# Fitting an antibody to the acidic and oily surfaces of ThiS

This site on ThiS, a sulfur carrier protein from Shewanella, poses a mixed chemical problem. It combines an acidic helix, loops with exposed polar groups, and hydrophobic side chains on nearby strands. A binder has to cover the oily parts while compensating the polar ones for the water they give up.

Here we compare variants of an antibody Fv, each made from the best design so far, the current lead. All structures and binding effects are computed rather than measured, and they may be mistaken.

Target sequence: MSEISLSLNGQLIQVPANASLLSMLEDQQITLDSVALVRAGEVVPKSLWALTLCEAGDVIELFGVVAGG

Starting design: VH: QVQLVQSGAEVKKPGASVKVSCKASGYTFTDRFMHWVRQAPGQGLEWMGRIFPGEGLTKYAPRLQDRVTMTRDTSTSTVYMELSSLRSEDTAVYYCARLHDSEPGLAYWGQGTTVTVSS VL: DVVMTQSPLSLPVTLGQPASISCKSSQSVVNIFGNPLLNWFQQRPGQSPRRLIYEASNRASGVPDRFSGSGSGTDFTLKISRVEAEDVGVYYCMQSGQDPFTFGQGTRLEIK

A model of the two together, with the target as the first chain:
Amino acid sequence: MSEISLSLNGQLIQVPANASLLSMLEDQQITLDSVALVRAGEVVPKSLWALTLCEAGDVIELFGVVAGG
Amino acid sequence: QVQLVQSGAEVKKPGASVKVSCKASGYTFTDRFMHWVRQAPGQGLEWMGRIFPGEGLTKYAPRLQDRVTMTRDTSTSTVYMELSSLRSEDTAVYYCARLHDSEPGLAYWGQGTTVTVSS
Amino acid sequence: DVVMTQSPLSLPVTLGQPASISCKSSQSVVNIFGNPLLNWFQQRPGQSPRRLIYEASNRASGVPDRFSGSGSGTDFTLKISRVEAEDVGVYYCMQSGQDPFTFGQGTRLEIK
Repeated sequence: MSEISLSLNGQLIQVPANASLLSMLEDQQITLDSVALVRAGEVVPKSLWALTLCEAGDVIELFGVVAGG
Repeated sequence: QVQLVQSGAEVKKPGASVKVSCKASGYTFTDRFMHWVRQAPGQGLEWMGRIFPGEGLTKYAPRLQDRVTMTRDTSTSTVYMELSSLRSEDTAVYYCARLHDSEPGLAYWGQGTTVTVSS
Repeated sequence: DVVMTQSPLSLPVTLGQPASISCKSSQSVVNIFGNPLLNWFQQRPGQSPRRLIYEASNRASGVPDRFSGSGSGTDFTLKISRVEAEDVGVYYCMQSGQDPFTFGQGTRLEIK
């Protein structure tokens, strides 16, 4: 089972090869309604998280968001 | 509403395997980890691992990783937990559970499946 | 593994009186935002666990306001301001900050 390395908010983490952004966030115990995700300086909308694979060397930043009411 | 419905009670002999199912409804099955937690009689709770049904990715508790396998069937929205080489100390109630969409922690729990391993 | 230590393990309480349960983790259990991933559960006899508190201090939906959680670092507390008969059961803390998830030993609350 190969793993790749990426940066999440400046912390180096290991994820399975071909993990999606969605499964990576769930694995990190991040509730999906609580964050915005920026990958290499560009926002990735939540609707694309299951369709976007993590890649070695990714720089991912998570930002907290206020839940809509 | 989220519902987790587990398979019925099992009685097994030492050395056998058991496979417990957890059928999920009320949410997108492939988009959330399903966790398994067990509880021996009169004892506390032990986390066994989790599976992400969309990709089949698993993580297991180190104490059990040699004996536990989690799988899923996306066509029936069902997760399976199989424990092999059963011992008497594996006698427990087995729960599936998942997180709330906006809150950490295990918010939704199945009804539990009693597995008895008798010598 | 993160060891979660609860005290007391047995807690007899008079109806209407407060109750307090301690949970100590062997190390910090924070997420990337620094929030503690410390959870409290109630298990009534014969039932599945029910989540009471998430992130150390947030009451889960549907949980009566007599339940409150507090703490930071490695020291956490669950309080029940006035114990009712329906509160009988076993209370567990759980950390979900790192794998494997680990639970305290449980605190059995009984009415004396």

Residues are numbered sequentially along each chain, without an antibody numbering scheme.

## 1. Heavy-chain E103N

Does heavy-chain E103N leave binding unchanged?

Result: Yes, predicted binding is about the same. Glutamate and asparagine both merely graze target T31 from CDR-H3, so this charge seems to matter little. The starting design remains the current lead.

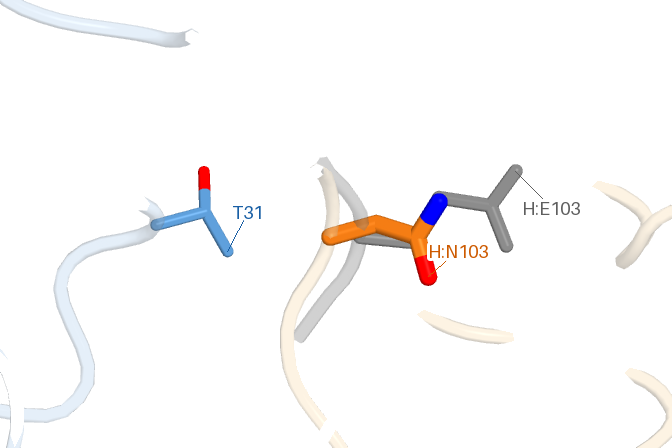
Heavy-chain E103N beside target T31, with the old side chain in gray, the new one in orange and the target in blue. The close-ups each come from a single predicted structure, whose polar contacts are dashed; some don't hold up in repeat predictions, and the text doesn't count them.

## 2. Light-chain F33L

Would light-chain F33L set this binder back?

Result: No, predicted binding improves, and this variant becomes the current lead. In CDR-L1, phenylalanine rests against target V35 and L62, whereas leucine meets target I30 and L62. The smaller, more flexible side chain may fit this hydrophobic patch better.

Its surroundings adjust too. Light-chain I32 leaves target I30 and L62 for Q11, light-chain N31 gains a hydrogen bond to the target Q29 backbone, and light-chain E55 gains one to target T31.

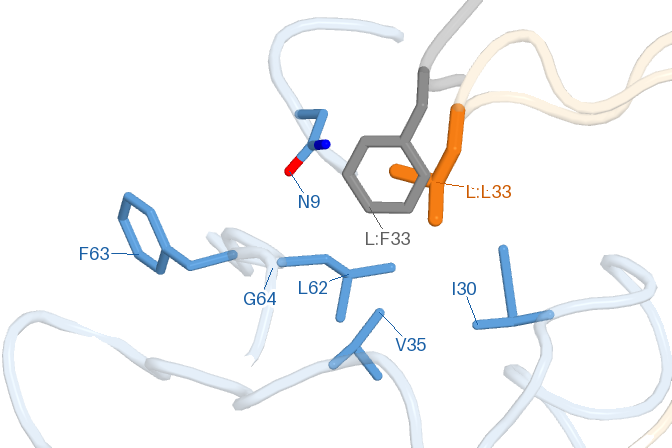
Light-chain F33L among target residues including I30, V35 and L62.

## 3. Heavy-chain E55L and light-chain L33V

What happens to binding with heavy-chain E55L and light-chain L33V together?

Result: Predicted binding decreases, so neither is kept. The CDR-H2 glutamate hydrogen-bonds to target S20 and S23, while leucine only skims target P16 through A19. The light-chain valine still reaches target I30 and L62. Lost hydrogen bonds could explain the decline, but the two substitutions' effects cannot be separated.

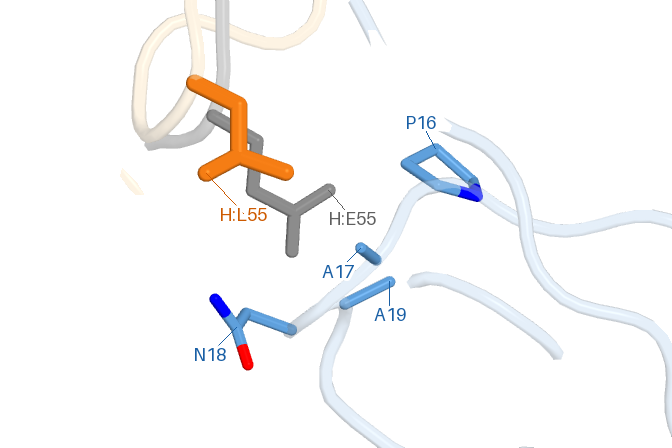
Heavy-chain E55L near target P16 through A19, with the old binder laid onto the new pose.

## 4. Light-chain N31M

True or false: light-chain N31M costs the design some binding.

Result: True, and the predicted loss is large. Asparagine hydrogen-bonds to the target Q29 backbone, whereas methionine only brushes target Q29 and I30. Heavy-chain R32 and F33 also lose polar contacts with target E26. The small amide probably anchors CDR-L1 in a way methionine cannot, and it stays.

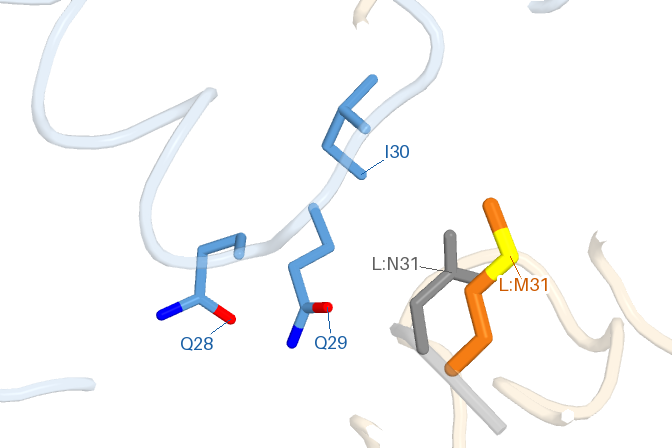
Light-chain N31M beside target Q28, Q29 and I30.

## 5. Heavy-chain L99H

Is binding the same after heavy-chain L99H?

Result: Yes, computed binding hardly moves. Leucine has no lasting contact with the target, while histidine touches and hydrogen-bonds to target E26. That bond may only repay the cost of taking polar groups out of water. The current lead keeps leucine.

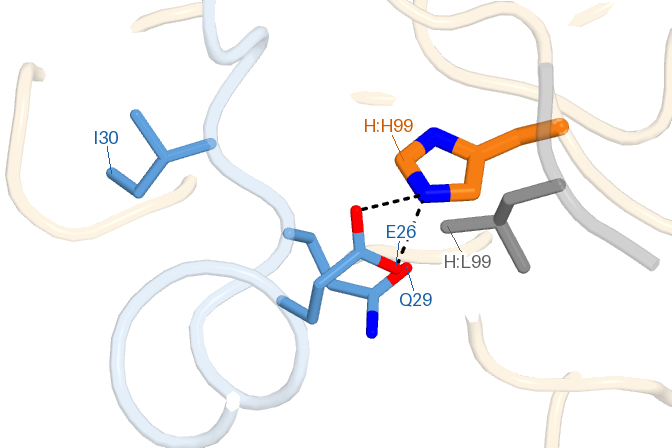
Heavy-chain L99H with target E26, Q29 and I30.

## 6. Light-chain L37S

Would light-chain L37S be a move backward?

Result: Yes, predicted binding worsens, and leucine stays. It lies against target Q29, a contact the short serine fails to hold. The hydrogen bonds from light-chain N31 and E55 to the target also disappear, suggesting that leucine helps position nearby polar groups.

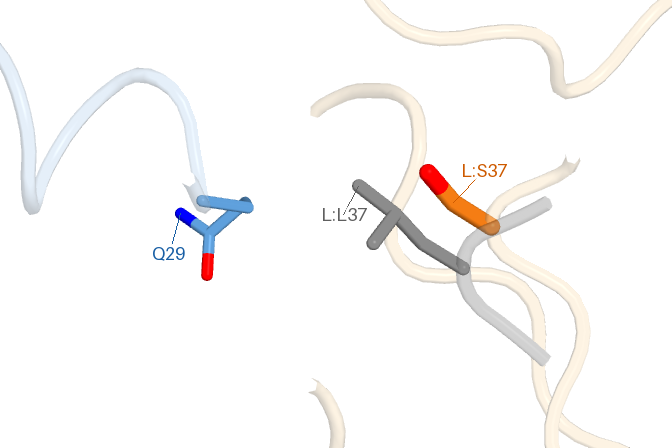
Light-chain L37S next to target Q29.

## 7. Light-chain I32V

Suppose we introduce light-chain I32V. What happens to binding?

Result: Predicted binding stays put. Isoleucine contacts target L8 and Q11, and valine retains only L8. Light-chain L33 also slips off target L62, yet the trim appears tolerable. The current lead is unchanged.

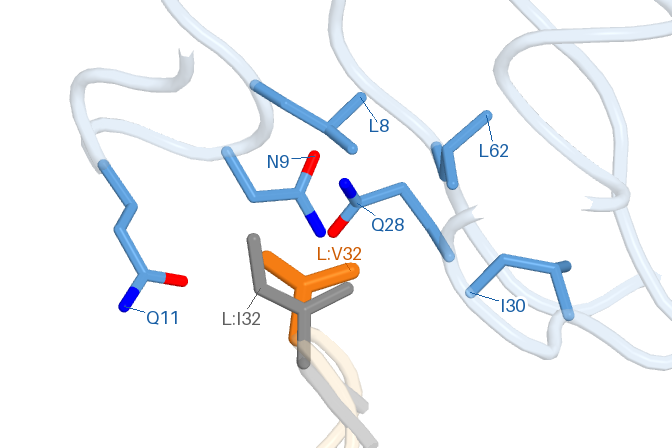
Light-chain I32V among target residues including L8, Q11 and L62.

## 8. Heavy-chain S102D

True or false: heavy-chain S102D weakens binding.

Result: False, modelled binding is retained. Serine lightly touches target T31 and D33, while aspartate forms a salt bridge with target K46. Meanwhile, heavy-chain R32 loses its bridge to target E26. With no clear net gain, serine stays.

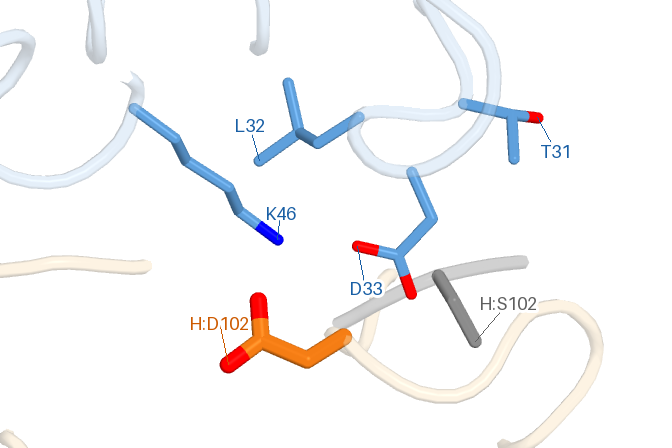
Heavy-chain S102D with target T31, L32, D33 and K46.

## 9. Heavy-chain R32G and light-chain F101N

Do heavy-chain R32G and light-chain F101N together leave binding unchanged?

Result: Yes, the prediction is about level, and neither is carried forward. Glycine gives up the salt bridge to target E26, and asparagine loses the ring's contact with target Q29. New hydrogen bonds may compensate, linking heavy-chain S102 to target E26 and the light-chain S96 backbone to target Q29.

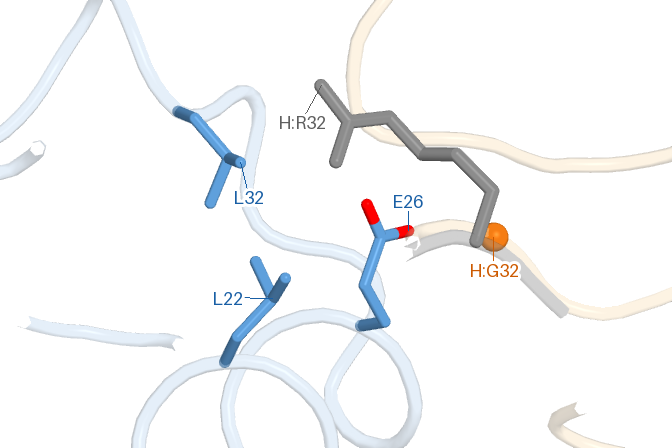
Heavy-chain R32G near target L22, E26 and L32.

## 10. Light-chain L37F

Would light-chain L37F be a setback?

Result: Yes, predicted binding falls sharply. Phenylalanine still contacts target Q29, but light-chain N31 and E55 lose their hydrogen bonds to the target, and light-chain L33 leaves target L62. New bonds from light-chain S96 to target Q29 do not rescue it. Serine seems too small here and phenylalanine too bulky, so leucine remains.

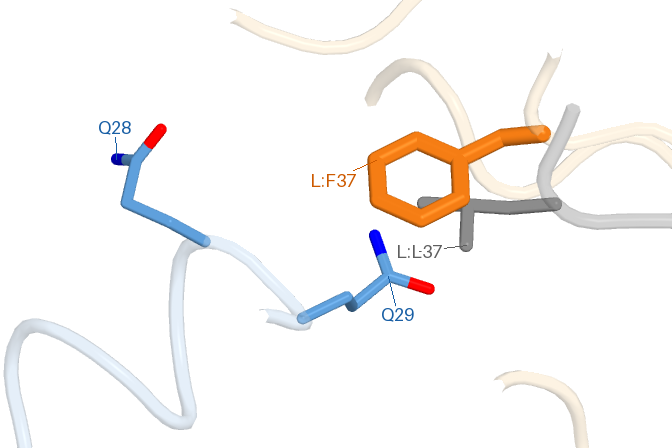
Light-chain L37F beside target Q28 and Q29.

## 11. Heavy-chain R32V

How does binding respond to heavy-chain R32V?

Result: It is predicted to hold steady. Valine loses arginine's salt bridge to target E26 and finds no stable replacement contact. Together with step 9, this suggests the bridge is dispensable, although the current lead keeps it.

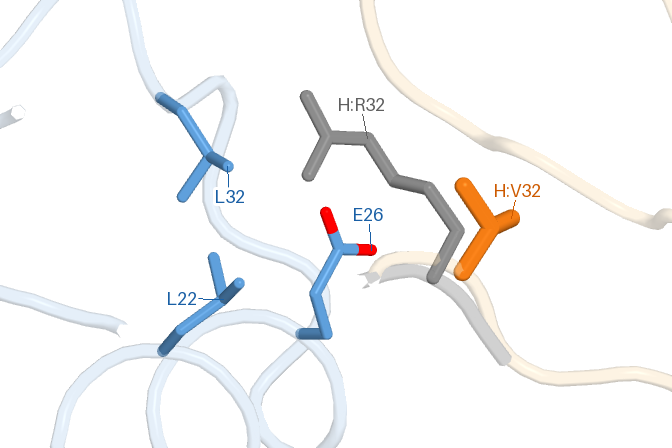
Heavy-chain R32V near target L22, E26 and L32.

## 12. Light-chain I32F

True or false: light-chain I32F sacrifices some binding.

Result: True, computed binding drops, and isoleucine stays. Phenylalanine keeps the contacts with target L8 and Q11 and adds I13 and Q28. However, light-chain L33 loses target L62, and heavy-chain L57 loses target A19. Since the L62 loss is tolerated in step 7, the ring's bulk may be disturbing the wider fit.

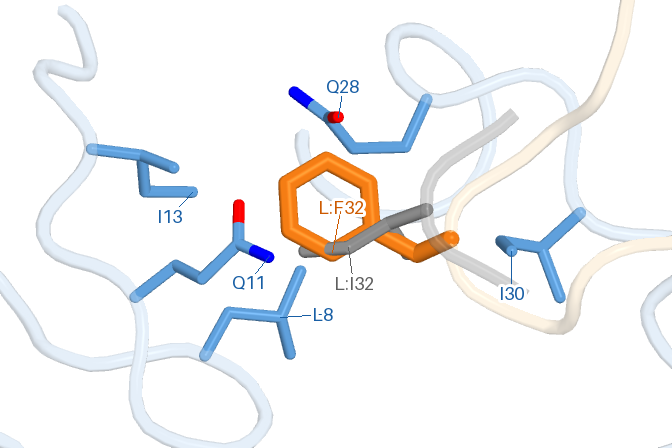
Light-chain I32F among target L8, Q11, I13, Q28 and I30.

## 13. Light-chain S96E

Does binding stay the same with light-chain S96E?

Result: Yes, little change is predicted. Both side chains sit at the fringe of target Q29. Some heavy-chain contacts with target E26 and A19 fade without evident cost, and the substitution is not kept.

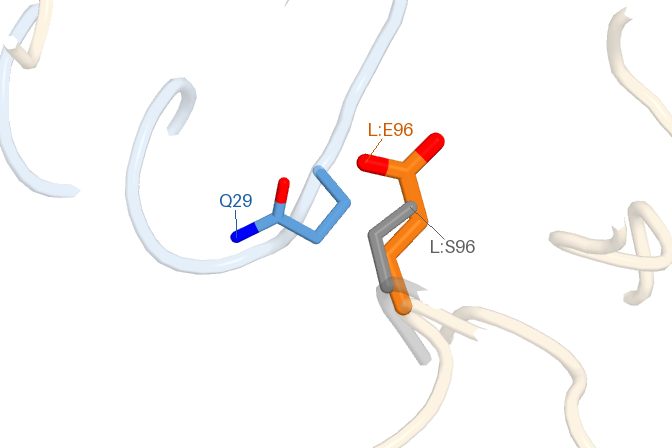
Light-chain S96E next to target Q29.

## 14. Heavy-chain D31M

Would the binder lose ground with heavy-chain D31M?

Result: Yes, predicted binding worsens, so aspartate stays. Both residues lean against target L22 from CDR-H1, and the contacts do not explain the difference.

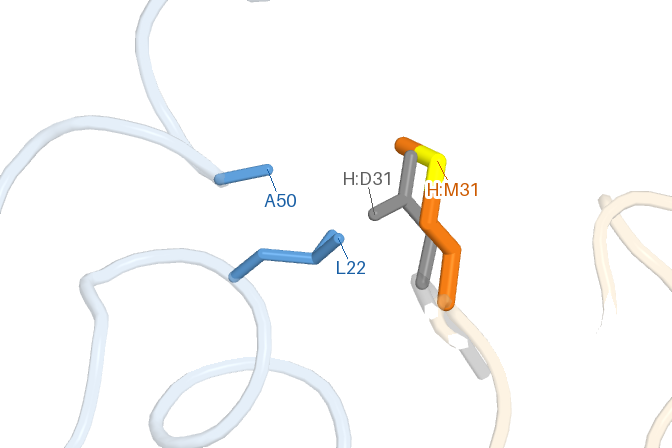
Heavy-chain D31M with target L22 and A50.

## 15. Heavy-chain F33R

If we introduce heavy-chain F33R, what happens to binding?

Result: Predicted binding increases, making this the current lead. Phenylalanine lies over target E26 and D27 without balancing their charges. Arginine preserves the backbone hydrogen bond to target E26, forms salt bridges with both acids, and hydrogen-bonds to target S23. A positive side chain plausibly suits this acidic helix better.

Elsewhere, heavy-chain S102 gains a backbone hydrogen bond with target L32, while heavy-chain D31 and F52 let go of target L22.

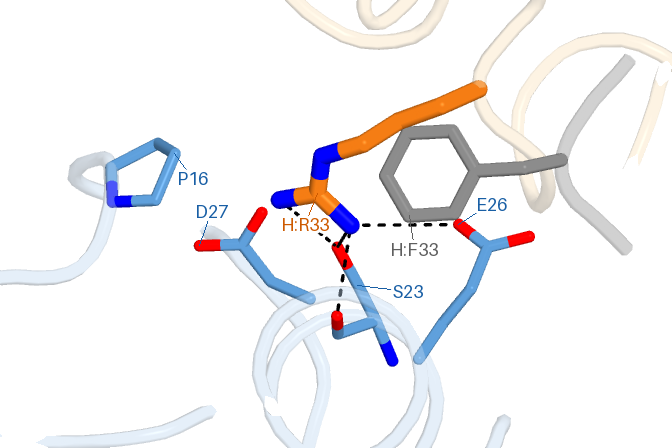
Heavy-chain F33R with target P16, S23, E26 and D27.

## 16. Heavy-chain E55L and P104V

True or false: combining heavy-chain E55L and P104V costs binding.

Result: False, the pair gains predicted binding, and both are kept. At position 55, glutamate touches target P16 and A17 and hydrogen-bonds to N18, whereas leucine settles against target N18 and A19. At 104, proline contacts target Q29 and T31, whereas valine meets target Q29 and the hydrophobic I30.

Better nonpolar contact may explain the gain, but neither substitution can take the credit alone. Heavy-chain E55L also appears in step 3's losing pair, in a different background.

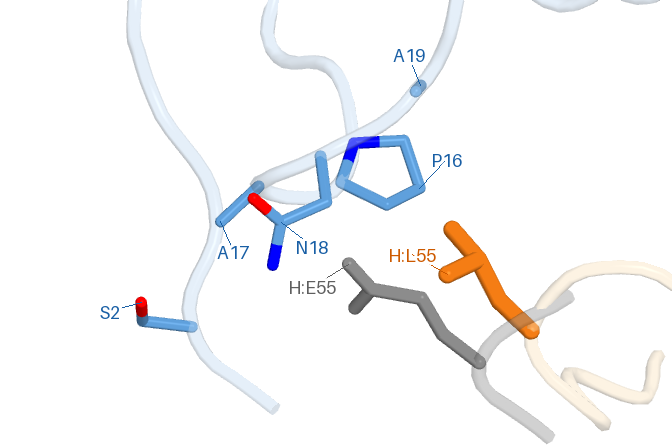
Heavy-chain E55L near target S2 and P16 through A19.

## What the target wants from a binder

The best design comes from step 16 and carries light-chain F33L with heavy-chain F33R, E55L and P104V. It is predicted to bind far better than the start, with a confidently modelled interface.

Final design: VH: QVQLVQSGAEVKKPGASVKVSCKASGYTFTDRRMHWVRQAPGQGLEWMGRIFPGLGLTKYAPRLQDRVTMTRDTSTSTVYMELSSLRSEDTAVYYCARLHDSEVGLAYWGQGTTVTVSS VL: DVVMTQSPLSLPVTLGQPASISCKSSQSVVNILGNPLLNWFQQRPGQSPRRLIYEASNRASGVPDRFSGSGSGTDFTLKISRVEAEDVGVYYCMQSGQDPFTFGQGTRLEIK

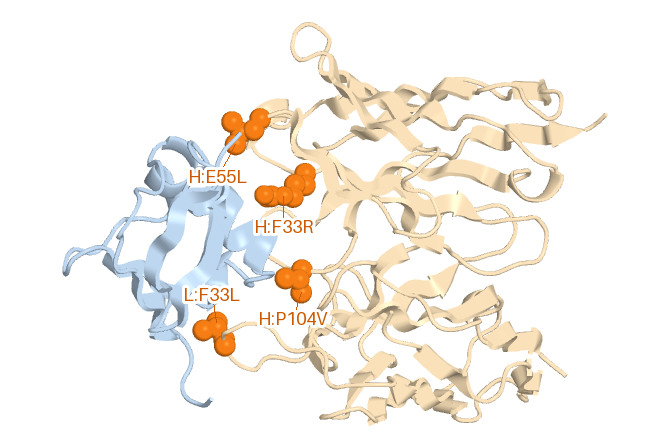
The whole final complex, with the target in pale blue, the binder in pale orange and side chains that differ from the start as orange spheres.

The predictions favor positive charge facing target E26 and D27, supplied by heavy-chain R33, with heavy-chain R50 also bridging to target D27. The neighboring heavy-chain R32 appears replaceable, so the placement of a charge matters.

Along CDR-L1, they favor medium-sized aliphatic side chains: light-chain L33 against target I30 and L62, light-chain L37 against target Q29, and isoleucine or valine at light-chain 32 against target L8. Among these, light-chain N31 provides a small polar partner for the target Q29 backbone. Heavy-chain L55 and V104 are favored as a pair, covering the target loops on either side of the acidic helix.

The predictions argue against aromatic rings at light-chain 32, 33 and 37, serine at light-chain 37, and methionine at position 31 of either binder chain. Extra contacts alone do not ensure better predicted binding, so check what each substitution does to its neighbors.